The target was a KTSC domain-containing protein from Nitrosopumilales. Its site was largely helical, with leucines and aromatic side chains lying among charged residues.

Target sequence: MAKIDYNKAIINFEKQATTRTNFSYDPLSNKSYDVSKIEESKKLYDAYGNGKDPLYVIGVTNNTTEEFNNYTKKAYLDLQNAKKTPLLGQWVSPVSGKRFKDVSYVDGDISEDEAIRLKTLFNQESALKVYSNGEWELI

The starting design was a minibinder of 69 residues: MTEREAARLADRLFLELAEYLRQLPDVDPSFAIEVVKQLSEAPNALDAVEYLRRAIAKLKEAKRRRDAQ

In silico complex, binder last:
């Protein structure tokens, strides 16, 4: 699997954050996606899906900006060492206006049951499931 | 034990491990990412079971030490 240098990935992610509010940044393609929009989740699926089975996005870090800064590099490198494709994410609460940043990874080679177990392992409220047509749901 | 039986046991042990990890909030994400790595590298379900038992034992010992302090 190709590995993108963390320093390059974080610089490009932060550049996207100056113009985007809610997005997932993919260092391998240097593209960002608002996966809440079907057209953009379809592009994510096309990049990593097998054309049939759902694609899953699994968060691995806590969603605070402080924890993002403290753990981002290590989680990114550890995911690469585990041969996973890391994504860098930002979400802004519509209620508080707070920014939340996280590290996640994409996996199209697992079942829904495996994705649910993984979200539980990482103590996440949900995992993202993306269908081949770009429709999505939280599981 | 058959591969299917071992896979079911591995699923149960995975959830047990996740519960121990939840009880130890100071453990950083690297532990969980290492679990993902080791399970992806396991050649079969029995090897996954053996790894998960060792990982659970580590968390049990960490919990005992925390509770004794």

Every verdict on binding came from a prediction, as did every structure, and nothing was measured. In the starting model, binder helix 1 lay along the target helix bearing Arg117, Leu118 and Leu121, while binder helix 2 reached from target Leu121 and Phe122 across to the helix bearing Tyr71 and Asp78. Mutations below always refer to the binder.

The first candidate carried p.Ser40Lys in helix 2, and the modelled interaction became much weaker. Binder Ser40 had made no consistent contact, whereas the lysine brought its positive charge near target Lys84. Repulsion was the likely cause, and the binder also lost packing against target Arg117, Leu118 and Asn81. The starting design remained the current lead.

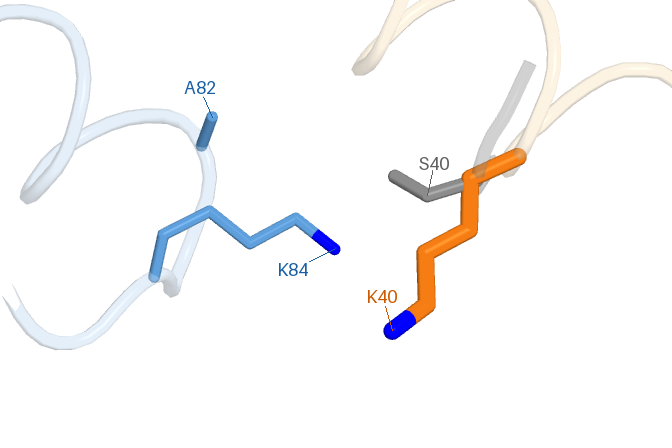
The p.Ser40Lys mutation, with the old side chain in gray, the new one in orange, and target Ala82 and Lys84 in blue. Here and below, any dashes link polar atoms that lie close in one sampled model; a bond that most other predictions lack is treated as absent in the text.

Together, p.Phe14Ala and p.Leu15Val in helix 1 were expected to reduce affinity sharply. The binder's Phe14 ring had rested against target Arg117, Leu118 and Leu121, but alanine only grazed Arg117. Valine gave up the contact that binder Leu15 had made with that arginine, and binder Asp11 stopped packing there too. Shortening both side chains probably stripped away nonpolar cover, although their separate shares could not be assigned.

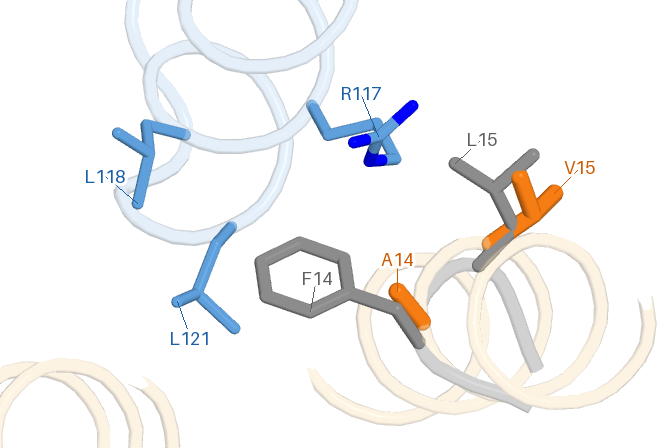
The p.Phe14Ala and p.Leu15Val mutations beside target Arg117, Leu118 and Leu121.

Next came p.Ala32Ser in helix 2 with p.Asp47Ala in helix 3, and the modelled interaction weakened. Serine kept the alanine's contacts with target Leu121 and Phe122 and added a hydrogen bond to the Leu121 backbone, while binder Phe14 lost target Leu118. Binder position 47 had no lasting contact in either form. A hydroxyl may have cost more to bury in this greasy spot than its bond repaid, but the serine was never tested alone.

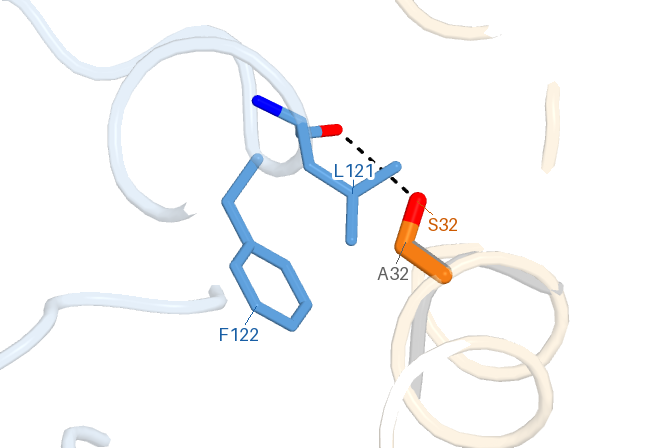
The p.Ala32Ser mutation with target Leu121 and Phe122.

Pairing p.Asp11Glu in helix 1 with the same p.Asp47Ala was expected to enhance affinity. Like the aspartate before it, binder Glu11 lay against target Arg117 and formed a salt bridge with it, while binder Ala47 stayed out of the interface. The extra methylene might have eased the geometry of the ion pair, though the unchanged contacts did not establish which mutation helped. Both were carried into the current lead.

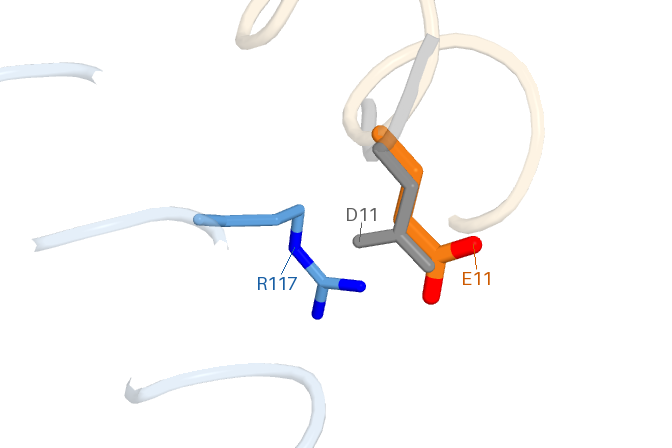
The p.Asp11Glu mutation next to target Arg117.

With p.Leu21Phe in helix 1 and p.Ile33Glu in helix 2, predicted affinity fell steeply, and the binder could no longer be placed reliably. Binder Leu21 had only brushed target Leu121, but Ile33 had nestled among target Val60, Ala75, Asp78, Leu79 and Phe122. A carboxylate would be poorly suited to that mostly nonpolar hollow, especially beside an aspartate. This seemed the likelier problem, although the bulkier phenylalanine could have contributed.

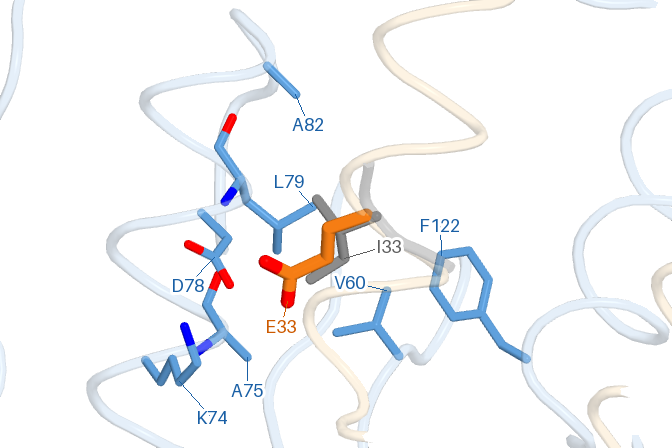
The p.Ile33Glu variant laid onto the earlier pose, among target Val60, Ala75, Asp78, Leu79 and Phe122.

The p.Ala48Gln mutation in helix 3 left the modelled interaction about as strong as before. Neither side chain engaged the target in any steady way, so the added amide presumably had little to offer. The current lead was retained.

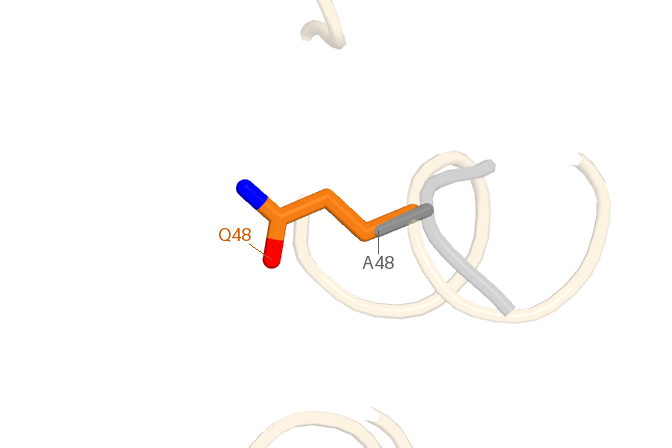
The p.Ala48Gln mutation, with no target residue near enough to be drawn.

In helix 2, p.Val36Ala was expected to reduce affinity greatly. Binder Val36 had sat against target Phe122, whereas alanine merely skimmed that ring and the neighbouring Leu118 and Leu121. Helix 1 also lost packing against target Arg117 and Leu118. A new backbone hydrogen bond between binder Asp26 and target Tyr71, and a contact between binder Pro29 and target Thr61, did not compensate. The valine's methyl groups apparently helped seat both helices.

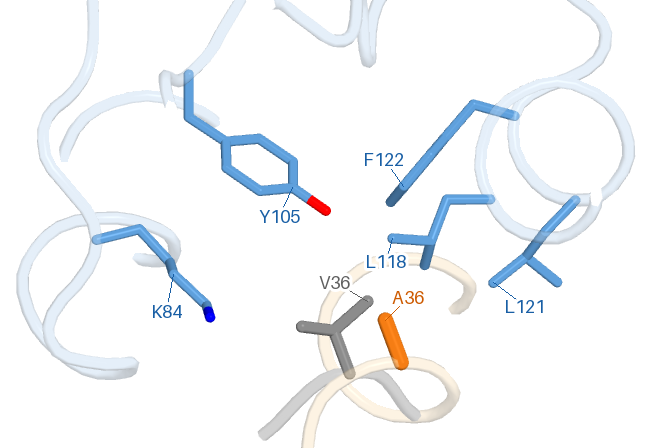
The p.Val36Ala mutation amid target Lys84, Tyr105, Leu118, Leu121 and Phe122.

The candidate bearing p.Leu17Val in helix 1 gave a stronger modelled interaction. Both leucine and valine made only glancing contact with target Leu121, so the contacts did not explain the gain. A smaller side chain may have let the surrounding residues settle more comfortably. Val17 joined Glu11 and Ala47 in the current lead.

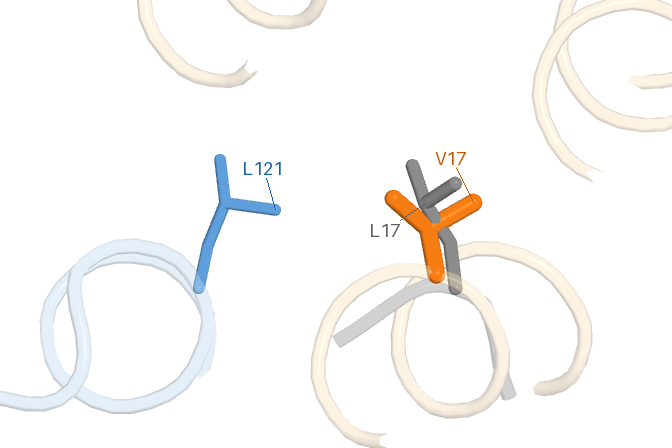
The p.Leu17Val mutation near target Leu121.

On that background, p.Phe14Asp made the modelled interaction far weaker. Where the ring had covered target Arg117, Leu118 and Leu121, aspartate hardly reached Arg117 and Leu121. Binder Glu11 lost both its salt bridge and its packing with the arginine, and binder Leu15 lost its contact as well. An acid might look attractive beside arginine, but this position seemed to need a nonpolar partner for the leucines and the arginine's aliphatic stem.

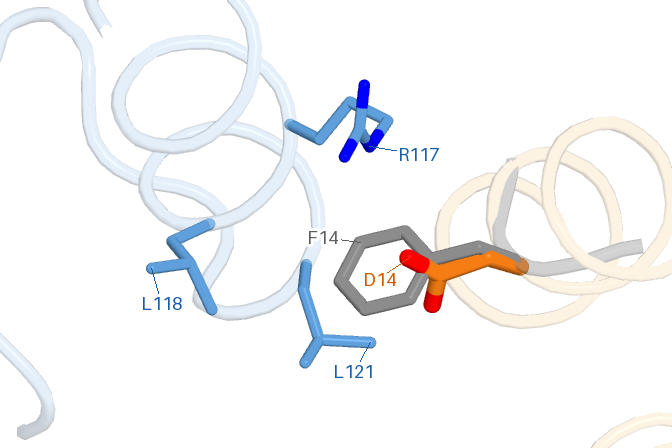
The p.Phe14Asp mutation with target Arg117, Leu118 and Leu121.

Combining p.Phe14Val with p.Ser30Pro, near the start of helix 2, left predicted affinity essentially unchanged. Valine kept just a light touch on target Leu121, and proline traded the serine's hydrogen bonds to target Lys74 and Asp78 for packing against Asp78. The binder shifted, bringing its Val17 onto target Leu121, its Arg22 onto target Asn123 and its Val27 into a backbone hydrogen bond with target Lys74. Packing on target Arg117 and Ala75 was lost. The gains plausibly balanced the losses, suggesting that the ring was dispensable in this arrangement. Neither mutation was kept.

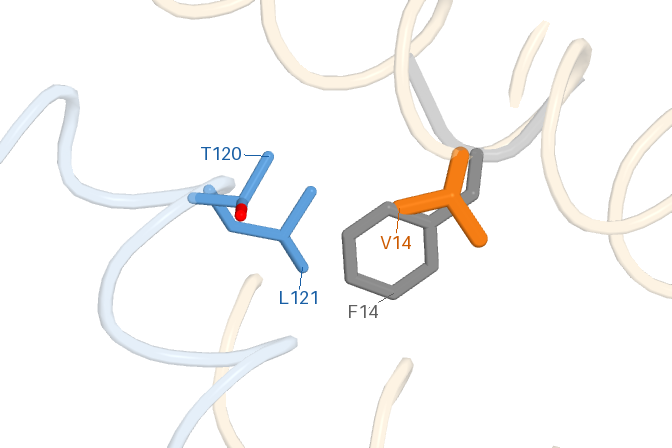
The p.Phe14Val mutation by target Thr120 and Leu121, with the old binder laid onto the new pose.

In the loop before helix 2, p.Asp28Pro was expected to enhance affinity. Aspartate had scarcely met target Lys74, whereas proline settled against target Asp78, and the pose moved. Binder Phe14 exchanged target Leu118 for Thr120, binder Val17 and Arg22 gained target Leu121 and Asn123 respectively, and binder Glu11 and Leu15 no longer leaned on target Arg117. Proline may have helped by stiffening the loop and removing a negative charge near the target's aspartate. This candidate became the current lead, with its Pro29 in the hollow once occupied by Ile33.

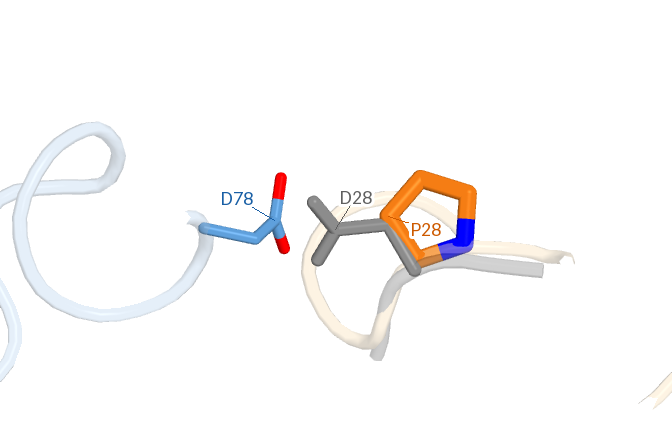
The p.Asp28Pro mutation by target Asp78, with the old binder laid onto the new pose.

In the same loop, p.Pro25Leu made no appreciable difference to the modelled interaction. Binder Pro25 had rested on target Tyr71, while leucine made only marginal contact with that tyrosine and target Asn62. Close packing at this edge seemed to matter little, and the proline stayed.

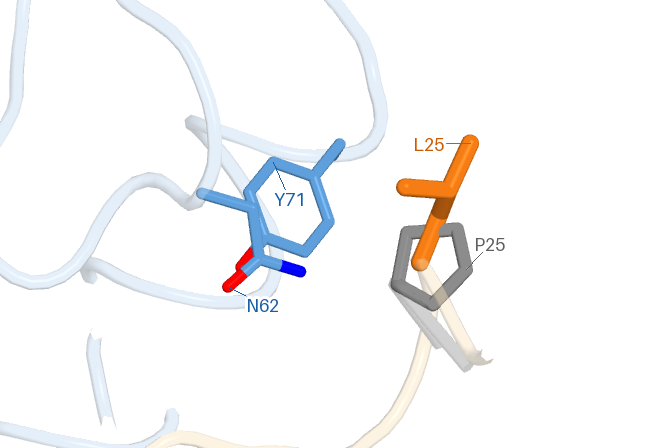
The p.Pro25Leu mutation alongside target Asn62 and Tyr71.

A candidate with p.Arg22His in helix 1 and p.Pro25His was predicted to bind about as well as the current lead. Binder His22 preserved the arginine's contact with target Asn123 and added a hydrogen bond to the backbone of target Thr120. However, binder His25 only grazed target Tyr71, and binder Val17 lost its packing against target Leu121. These small changes may have cancelled, and the pair was not carried forward.

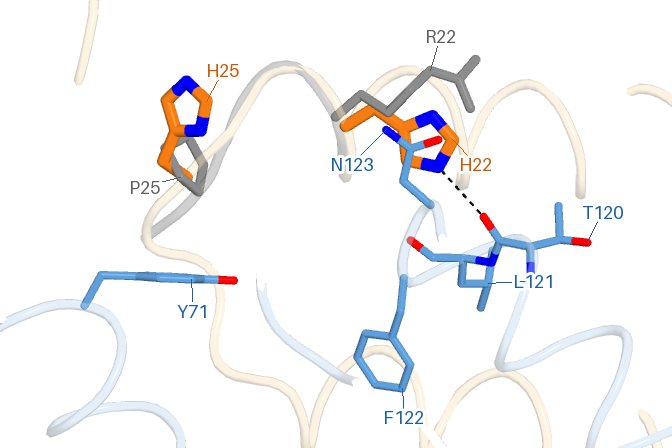
The p.Arg22His and p.Pro25His mutations with target Tyr71, Thr120, Leu121, Phe122 and Asn123.

After p.Gln38Arg in helix 2, expected affinity was much the same. Neither glutamine nor arginine held a contact with the target, so the new charge apparently found no partner. The current lead kept its glutamine.

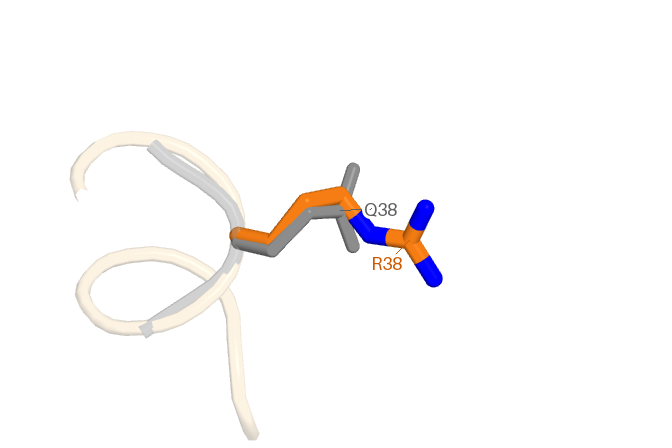
The p.Gln38Arg mutation, with no target residue within drawing range.

Introducing p.Arg22Gln with p.Pro29Lys weakened the modelled interaction severely. Binder Gln22 still met target Asn123. Binder Pro29, at the head of helix 2, had fitted among target Val60, Ala75, Asp78, Leu79 and Phe122, but lysine only skirted Val60, Thr61 and Phe122. The pose shifted, restoring helix 1 contacts with target Arg117 and Leu118 while giving up others with Thr120, Leu121 and Tyr71. Replacing a compact ring with a long charged chain probably did most of the harm, though neither mutation was isolated.

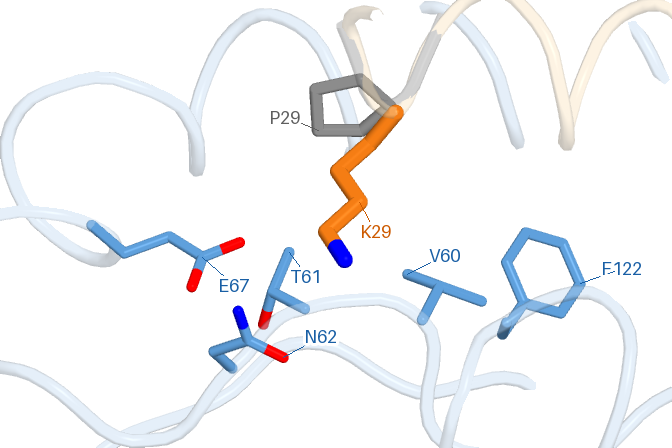
The p.Pro29Lys mutation near target Val60, Thr61 and Phe122, with the old binder laid onto the new pose.

The helix 2 mutations p.Ser30Lys and p.Ile33Ala were together expected to reduce affinity drastically, and no trustworthy pose emerged. In the current lead, Ser30 had formed side-chain and backbone hydrogen bonds with target Asp78, while Ile33 had lain against target Lys84 and Tyr105. Lysine might have been unable to reproduce the serine's short-range geometry, and alanine offered much less surface. Either or both could have been responsible.

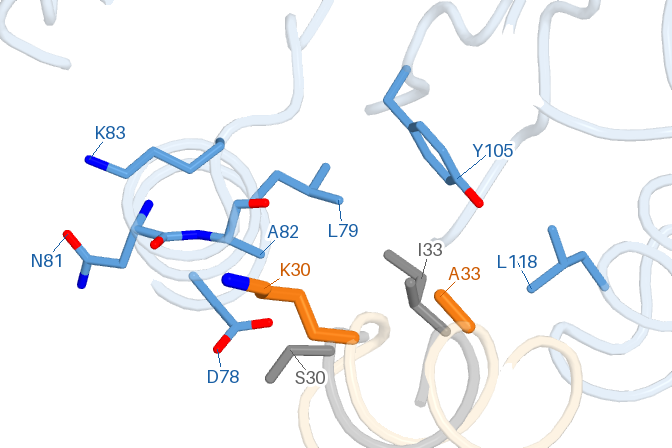
The p.Ile33Ala and p.Ser30Lys variant laid onto the earlier pose, near target Asp78, Leu79, Ala82 and Tyr105.

The best design overall combined p.Asp11Glu, p.Leu17Val, p.Asp28Pro and p.Asp47Ala. Its interface was predicted with confidence, and its modelled interaction was far stronger than that of the start.

Final sequence: MTEREAARLAERLFLEVAEYLRQLPDVPPSFAIEVVKQLSEAPNALAAVEYLRRAIAKLKEAKRRRDAQ

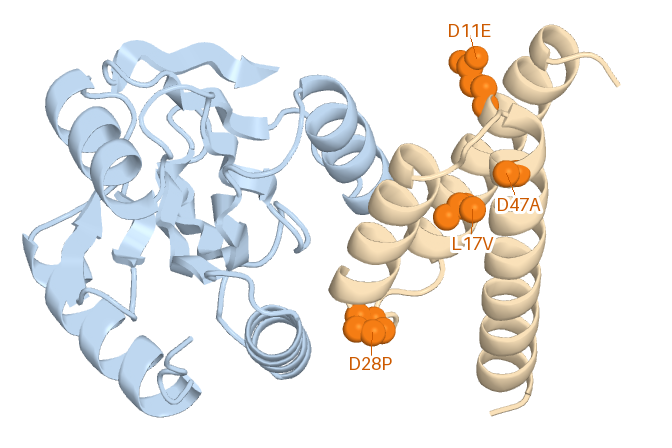
The whole final complex, with the target in pale blue, the binder in pale orange and the side chains that differ from the start as orange spheres.

For this target, the predictions favored nonpolar cover over Leu121 and its neighbours, supplied by binder Phe14, Val17, Ala18, Leu21, Ala32, Val35 and Val36. They also favored a compact hydrophobic residue in the hollow lined by target Val60, Ala75, Leu79 and Phe122, a role held first by binder Ile33 and finally by Pro29. At its rim, target Asp78 was met by binder Pro28 and the hydrogen bonds of Ser30, while binder Ile33 covered target Lys84 and Tyr105, and the small polar Ser40 bonded to target Glu114. Valine was preferred to leucine at binder position 17, and Glu11 and Ala47 were supported only as a pair.

Binder positions 25, 38 and 48 tolerated the replacements tried. The predictions disfavored aspartate at binder position 14, alanine at 36 and lysine at 40, near target Lys84. Less directly, paired mutations argued against a charge in the hollow, a hydroxyl at binder position 32, trimming 14 and 15 together, or giving up Ser30 and Ile33 at once. Losing the binder's Phe14 ring was tolerated only when the replacement was valine, accompanied by Pro30 and a shifted pose with new contacts.